The binder covered a largely helical surface of the peptidase C39-like domain-containing protein from Kurthia, where leucines and aromatic residues lay beside a stretch rich in lysine and arginine. Nothing here rests on binding measurements, as every structure and every effect was predicted.

Target sequence: MIKLKAKSQYDASVNERYQSSACGPTAVEAILQHYLKQPVAINYLYKALGTTPIGLFTWRMIRRLKHLLGPNWQITRVTKQKALAAIDAGEPIALKFDRYFTPFFFKKARYNYHWTVLVNYAVEEGRLQLFVQDLGTRSRESRIEKIDYLDNAHALTFVHIKPLFKNI

Starting binder sequence: MTATQMVMILLRIYIMLMRAKPSGASKETVDMLESMMKLSFRKLNEKVAAGDDKGDEAELKSFD

The starting design was a minibinder of 64 residues in three helices. Its first helix ran from target Y44 past L68 and W73 to F165, its second met target L36, Q38 and Y44, and its third helix and C-terminus lay against target A48, R60, R64 and H67. Each trial made one swap in the current lead, the best design up to that point.

## Trial 1: V7F

V7F, in the binder's first helix, gave a far better predicted binder and became the current lead. Valine had touched target Y44 and L68; phenylalanine kept both and also reached V40 and L69. The larger ring probably filled a hydrophobic hollow that valine left partly empty. Contacts shifted elsewhere too, including a new backbone hydrogen bond between binder D53 and target K47.

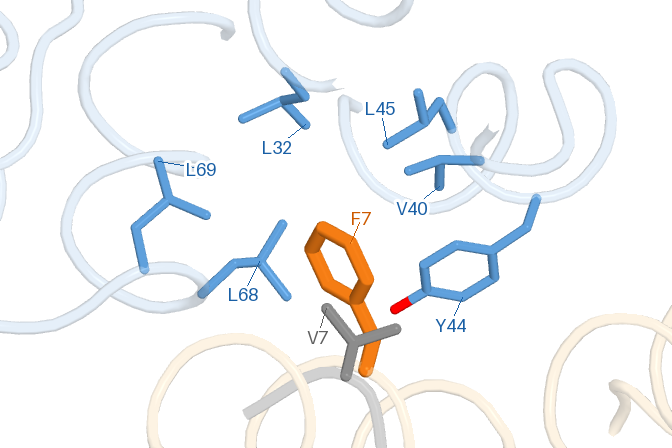
V7F, with the old side chain in gray, the new one in orange, and target L32, V40, Y44, L45, L68 and L69 in blue. Here and below, any dashes link polar atoms that lie close in one sampled model; the text goes by what most predictions agree on, which may be fewer bonds.

## Trial 2: F63S

With F63S in the third helix, predicted affinity was far lower than for the current lead. The phenylalanine had rested against target R64, H67 and L68, whereas serine reached only H67. A small polar side chain presumably could not replace a ring that covered both the leucine and the aliphatic part of the arginine.

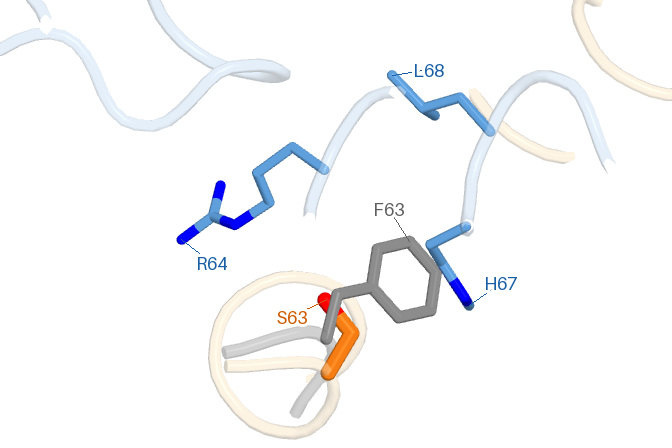
F63S beside target R64, H67 and L68.

## Trial 3: Y14H

The first-helix swap Y14H made a poorer predicted binder. Tyrosine had spanned target Y35, L36, W73, P163 and F165, but histidine retained only L36, and binder L11 also parted from target W73. Although aromatic, histidine is smaller and more polar, and it seemed a poor match for this broad, mostly nonpolar patch.

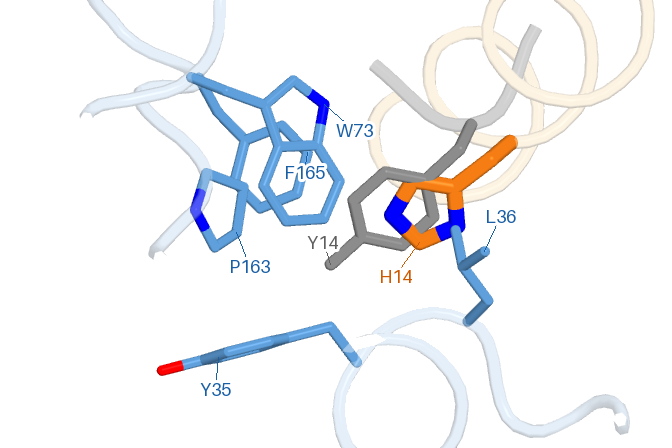
Y14H among target Y35, L36, W73, P163 and F165.

## Trial 4: R12Q

R12Q, also in the first helix, left predicted affinity about the same and was not kept. Arginine had donated a hydrogen bond to the backbone of target L68, while glutamine formed no lasting contact. That bond apparently added little, perhaps because water could satisfy the same groups.

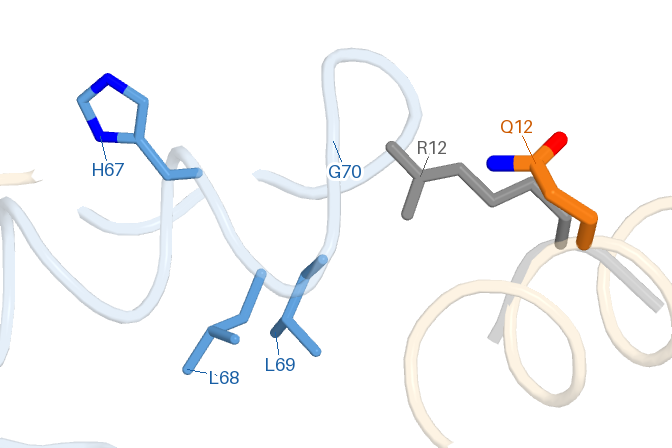
R12Q near target H67, L68, L69 and G70.

## Trial 5: D53W

Predicted affinity was essentially unchanged by D53W, in the loop before the third helix, and the current lead stood. Aspartate had formed a salt bridge and a backbone hydrogen bond with target K47. Tryptophan instead lay against target Y44 and K47, so the added packing may have roughly offset the lost polar interactions.

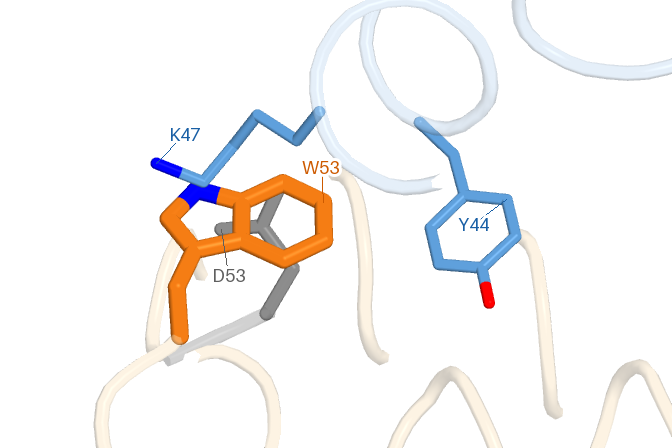
D53W next to target Y44 and K47.

## Trial 6: F41D

F41D, in the second helix, produced a far poorer predicted binder. Phenylalanine had covered target L36, Q38 and V40. The variant could not be placed reliably on the target, leaving its contacts unknown, but burying a carboxylate against leucine and valine would be expected to cost hydration with little in return.

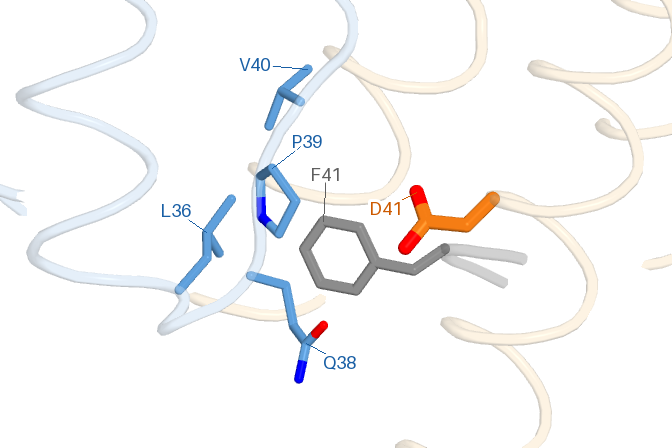
F41D, with the variant laid onto the earlier design's pose, beside target L36, Q38, P39 and V40.

## Trial 7: A3D

After A3D, near the start of the first helix, predicted affinity was far lower. The alanine methyl group had sat against target Y44, and no dependable binding arrangement emerged for the variant. One possible reason was that this close approach to the ring left neither room nor water for a larger, charged group.

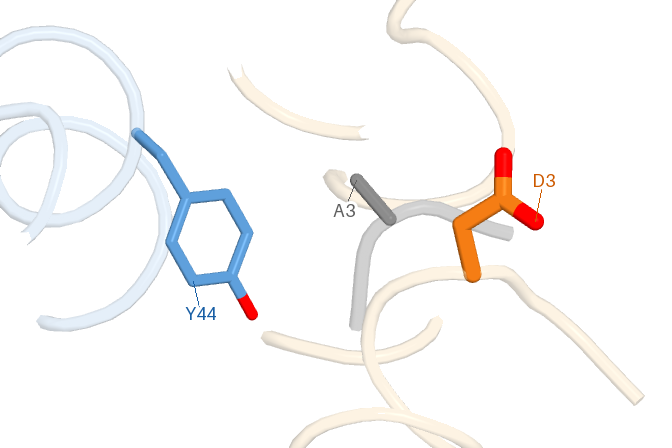
A3D and target Y44, with the variant superimposed on the earlier design's pose.

## Trial 8: T4N

The neighbouring swap T4N gave a far poorer predicted binder. Like threonine, asparagine hydrogen-bonded to target Y44, and it also touched L68, so the local contacts did not explain the result. Farther away, binder L11 lost target L36, binder F63 lost target R64, and binder L60 gained packing on target R64 and L68, which might reflect a less favorable seating of the helices.

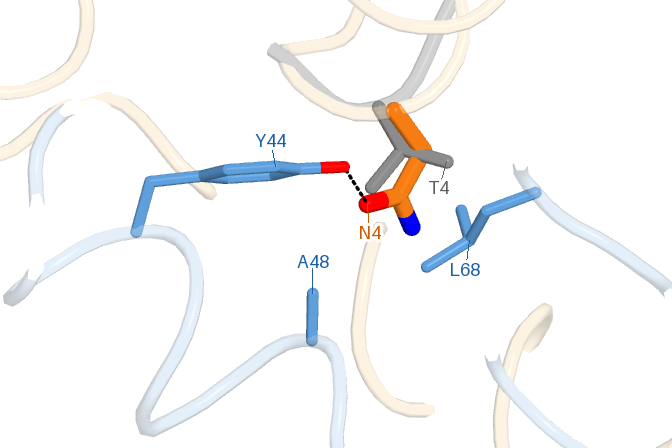
T4N with target Y44, A48 and L68.

## Trial 9: F63Q

F63Q, in the third helix, lowered predicted affinity greatly. Glutamine touched and hydrogen-bonded to target H67 and made a backbone hydrogen bond with target R63, but it gave up the ring's packing on target R64 and L68. Serine had lost the same contacts, suggesting that nonpolar coverage mattered more here than added hydrogen bonds.

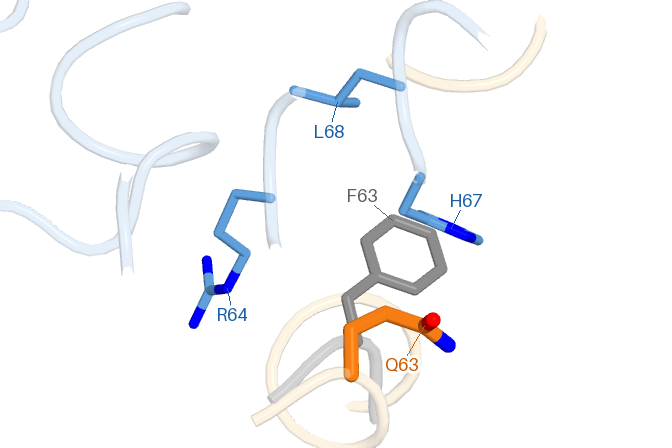
F63Q alongside target R64, H67 and L68.

## Trial 10: L60Y

The third-helix variant L60Y was a far poorer predicted binder. Tyrosine kept the leucine's packing on target K47 and A48 and its backbone hydrogen bond with target R64, so these contacts offered no explanation. Binder D53 lost its backbone bond to target K47 and binder D64 left target W59, hinting that the bulkier ring disturbed its surroundings.

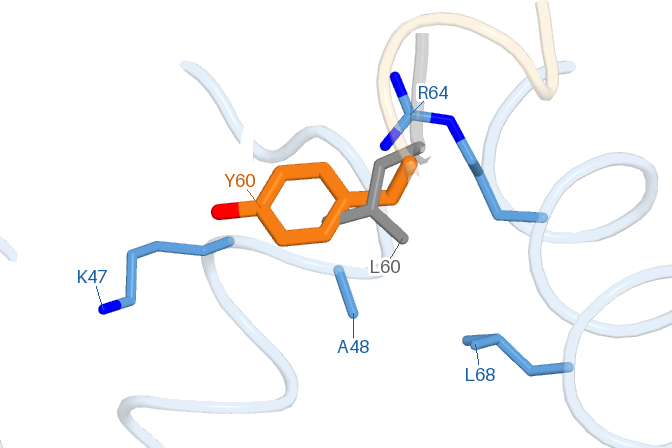
L60Y near target K47, A48, R64 and L68.

## Trial 11: D56Y

Predicted affinity was far lower with D56Y, in the loop leading into the third helix. Aspartate had formed a salt bridge with target K47, which a neutral tyrosine could not reproduce. The variant's position on the target was uncertain, so either the lost charge pairing or a change in loop shape could have been responsible.

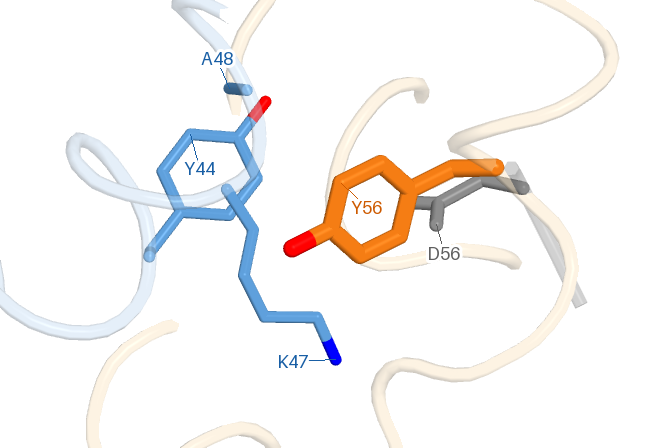
D56Y with target Y44, K47 and A48.

## Trial 12: L11T

L11T, midway along the first helix, made no appreciable difference to predicted affinity and was not adopted. Leucine had contacted target L36, L69 and W73, whereas the shorter threonine met only L69. The lost packing appeared dispensable, possibly because binder F7 and Y14 held the helix on either side.

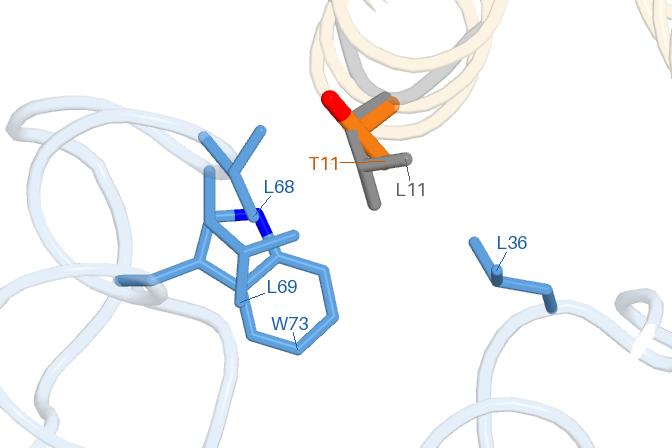
L11T facing target L36, L68, L69 and W73.

## Trial 13: D64Q

At the binder's C-terminus, D64Q yielded a far poorer predicted binder. Aspartate had formed salt bridges with target R60 and R64, touched W59 and made a backbone hydrogen bond with R63. Glutamine only grazed these residues. A negatively charged side chain was probably what secured the end of the chain to this basic patch.

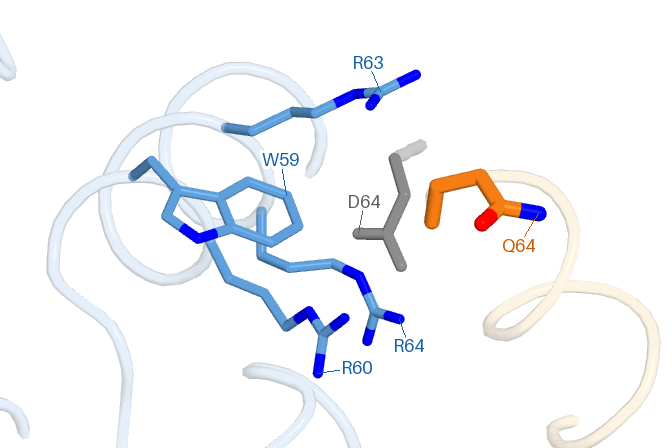
D64Q beside target W59, R60, R63 and R64.

## Trial 14: L11F

With L11F in the first helix, predicted affinity stayed about level, and leucine was retained. Phenylalanine kept the contacts with target L36, L69 and W73 and added L32, while binder F7 lost target V40 and binder V48 lost target A41. Together with L11T, this suggested a tolerant position where neither more nor less packing counted for much.

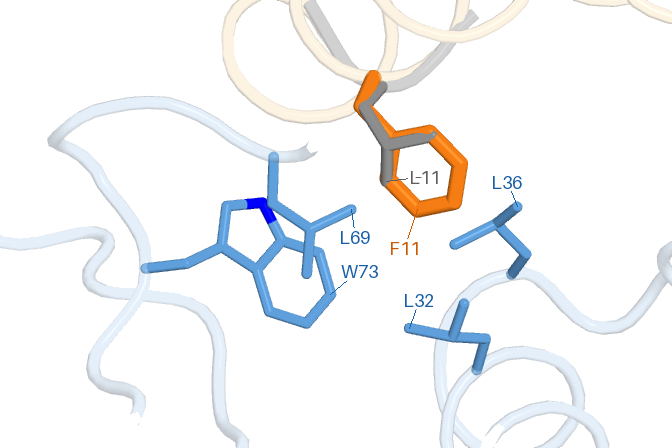
L11F among target L32, L36, L69 and W73.

## Trial 15: L60K

L60K, in the third helix, resulted in far lower predicted affinity. Leucine had lain on target K47 and A48, and the variant had no trustworthy modelled placement. Lysine would have brought a positive charge close to target K47 and R64, making repulsion plausible. Since tyrosine had also fared badly, the site seemed to prefer a nonpolar side chain of moderate size.

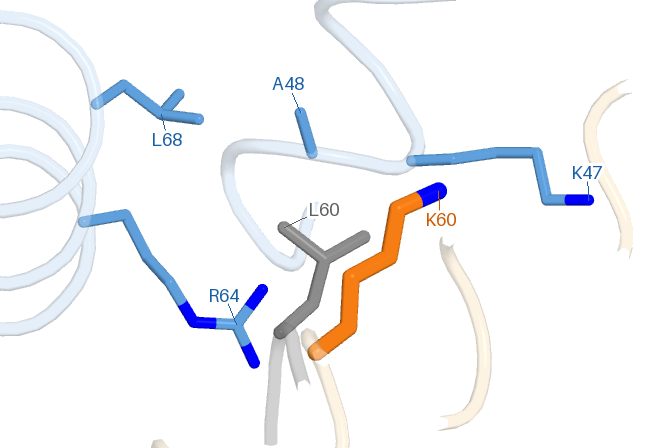
L60K, with the variant overlaid on the earlier design's pose, near target K47, A48, R64 and L68.

## Trial 16: I15D

I15D, in the first helix, gave a better predicted binder and joined V7F in the current lead. Isoleucine had touched target N72, W73 and F165; aspartate contacted only N72, but hydrogen-bonded to it. Binder R19 lost its own bond to N72, and binder L11 and Y14 each shed some packing. A short polar partner for this loop asparagine may have outweighed those losses.

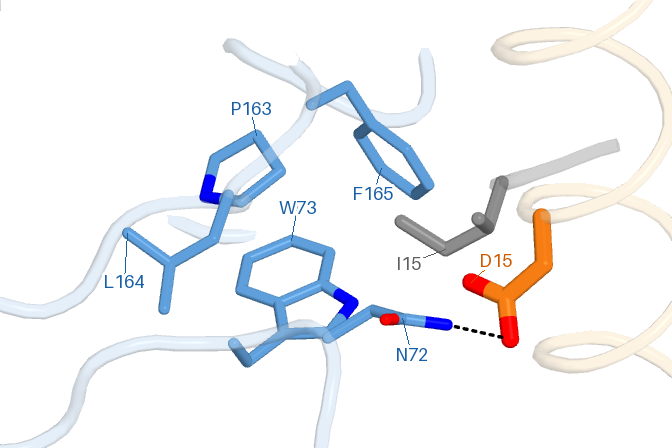
I15D next to target N72, W73, P163, L164 and F165.

## Trial 17: F41I

Predicted affinity was higher with F41I, in the second helix, and the swap was carried forward with V7F and I15D. Isoleucine kept target L36 and Q38 but no longer touched V40. Meanwhile binder F7 gained target L32, binder Y14 regained target Y35 and binder M37 met target L36, although binder M8 left target L68. The smaller hydrophobic side chain may have let its neighbours settle closer.

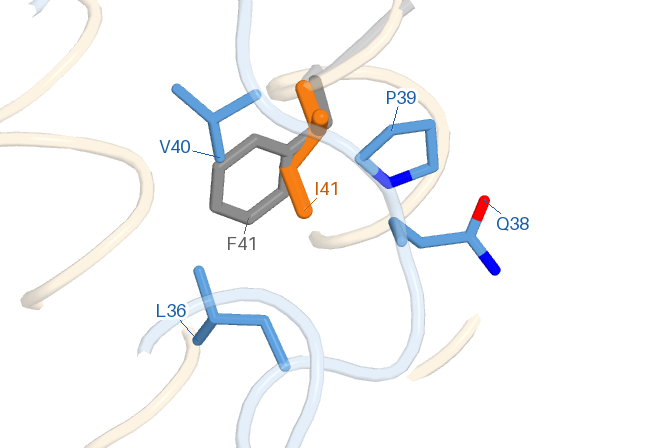
F41I against target L36, Q38, P39 and V40.

## Trial 18: Y14T

Y14T, in the first helix, made a far poorer predicted binder than the current lead. Threonine held on to target L36 but lost Y35, W73 and P163, and binder F7 and M37 lost their contacts with target L32 and L36, respectively. As with histidine, the likely cause was a side chain too small to bridge the patch.

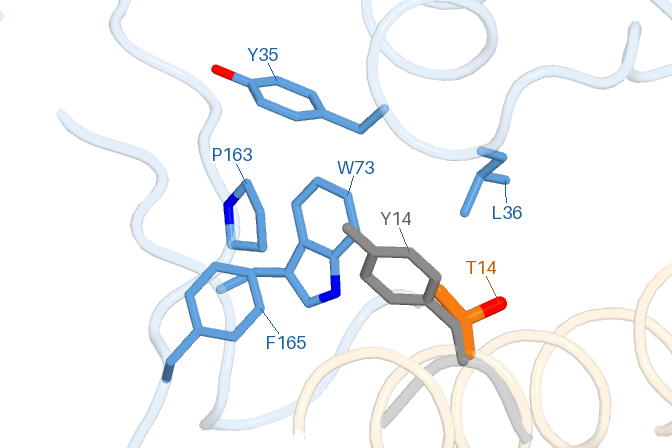
Y14T with target Y35, L36, W73, P163 and F165.

## Trial 19: I41H

The second-helix swap I41H left predicted affinity far lower. Histidine still touched target L36 and Q38 and added a hydrogen bond to the backbone of P39. However, binder F7, K38 and N45 lost their packing on target L32, Q38 and V40, respectively. Taken with F41D, this suggested that polar side chains fitted the site poorly, even when they found a bonding partner.

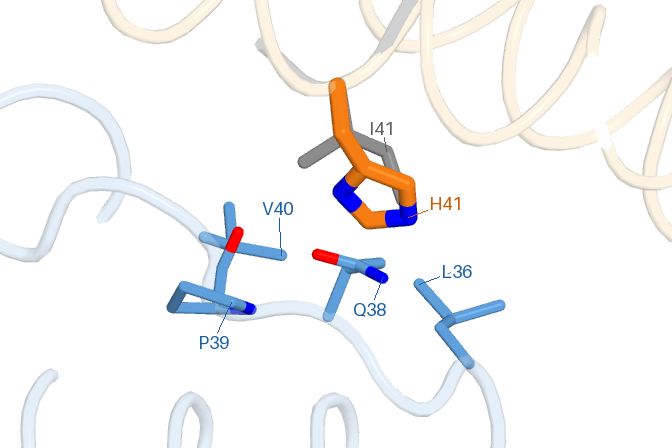
I41H beside target L36, Q38, P39 and V40.

## The final design and the target's preferences

The best design overall carried V7F/I15D/F41I. It was a far better predicted binder than the starting design, and its interface was modelled with confidence.

Final binder sequence: MTATQMFMILLRIYDMLMRAKPSGASKETVDMLESMMKLSIRKLNEKVAAGDDKGDEAELKSFD

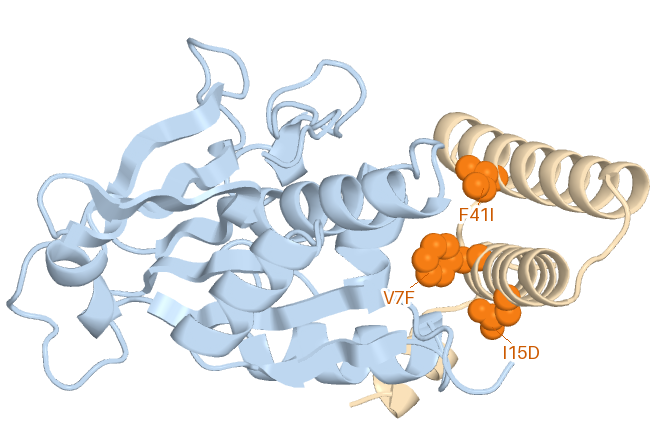
The whole final complex, with the target in pale blue, the binder in pale orange and the side chains changed by V7F/I15D/F41I as orange spheres.

The predictions favored large aromatic side chains at three binder positions: F7 among target L32, V40, Y44, L68 and L69; Y14 across target Y35, L36, W73 and P163; and F63 on target R64, H67 and L68. Medium-sized aliphatic residues did best at binder position 41, against target L36 and Q38, and at binder position 60, against target K47 and A48. Next to target Y44, the small binder residues A3 and T4 were preferred to the replacements tried.

Around this packing, the predictions favored aspartates with specific partners: binder D56 for target K47, binder D64 for target R60 and R64, and binder D15 for target N72. Binder positions 11, 12 and 53 tolerated the swaps tested. The changes to avoid in the binder, judged by predicted affinity, were smaller side chains at 7, 14 or 63, polar or charged ones at 41, a bulky ring or positive charge at 60, aspartate at 3, asparagine at 4, and loss of the acid at 56 or 64.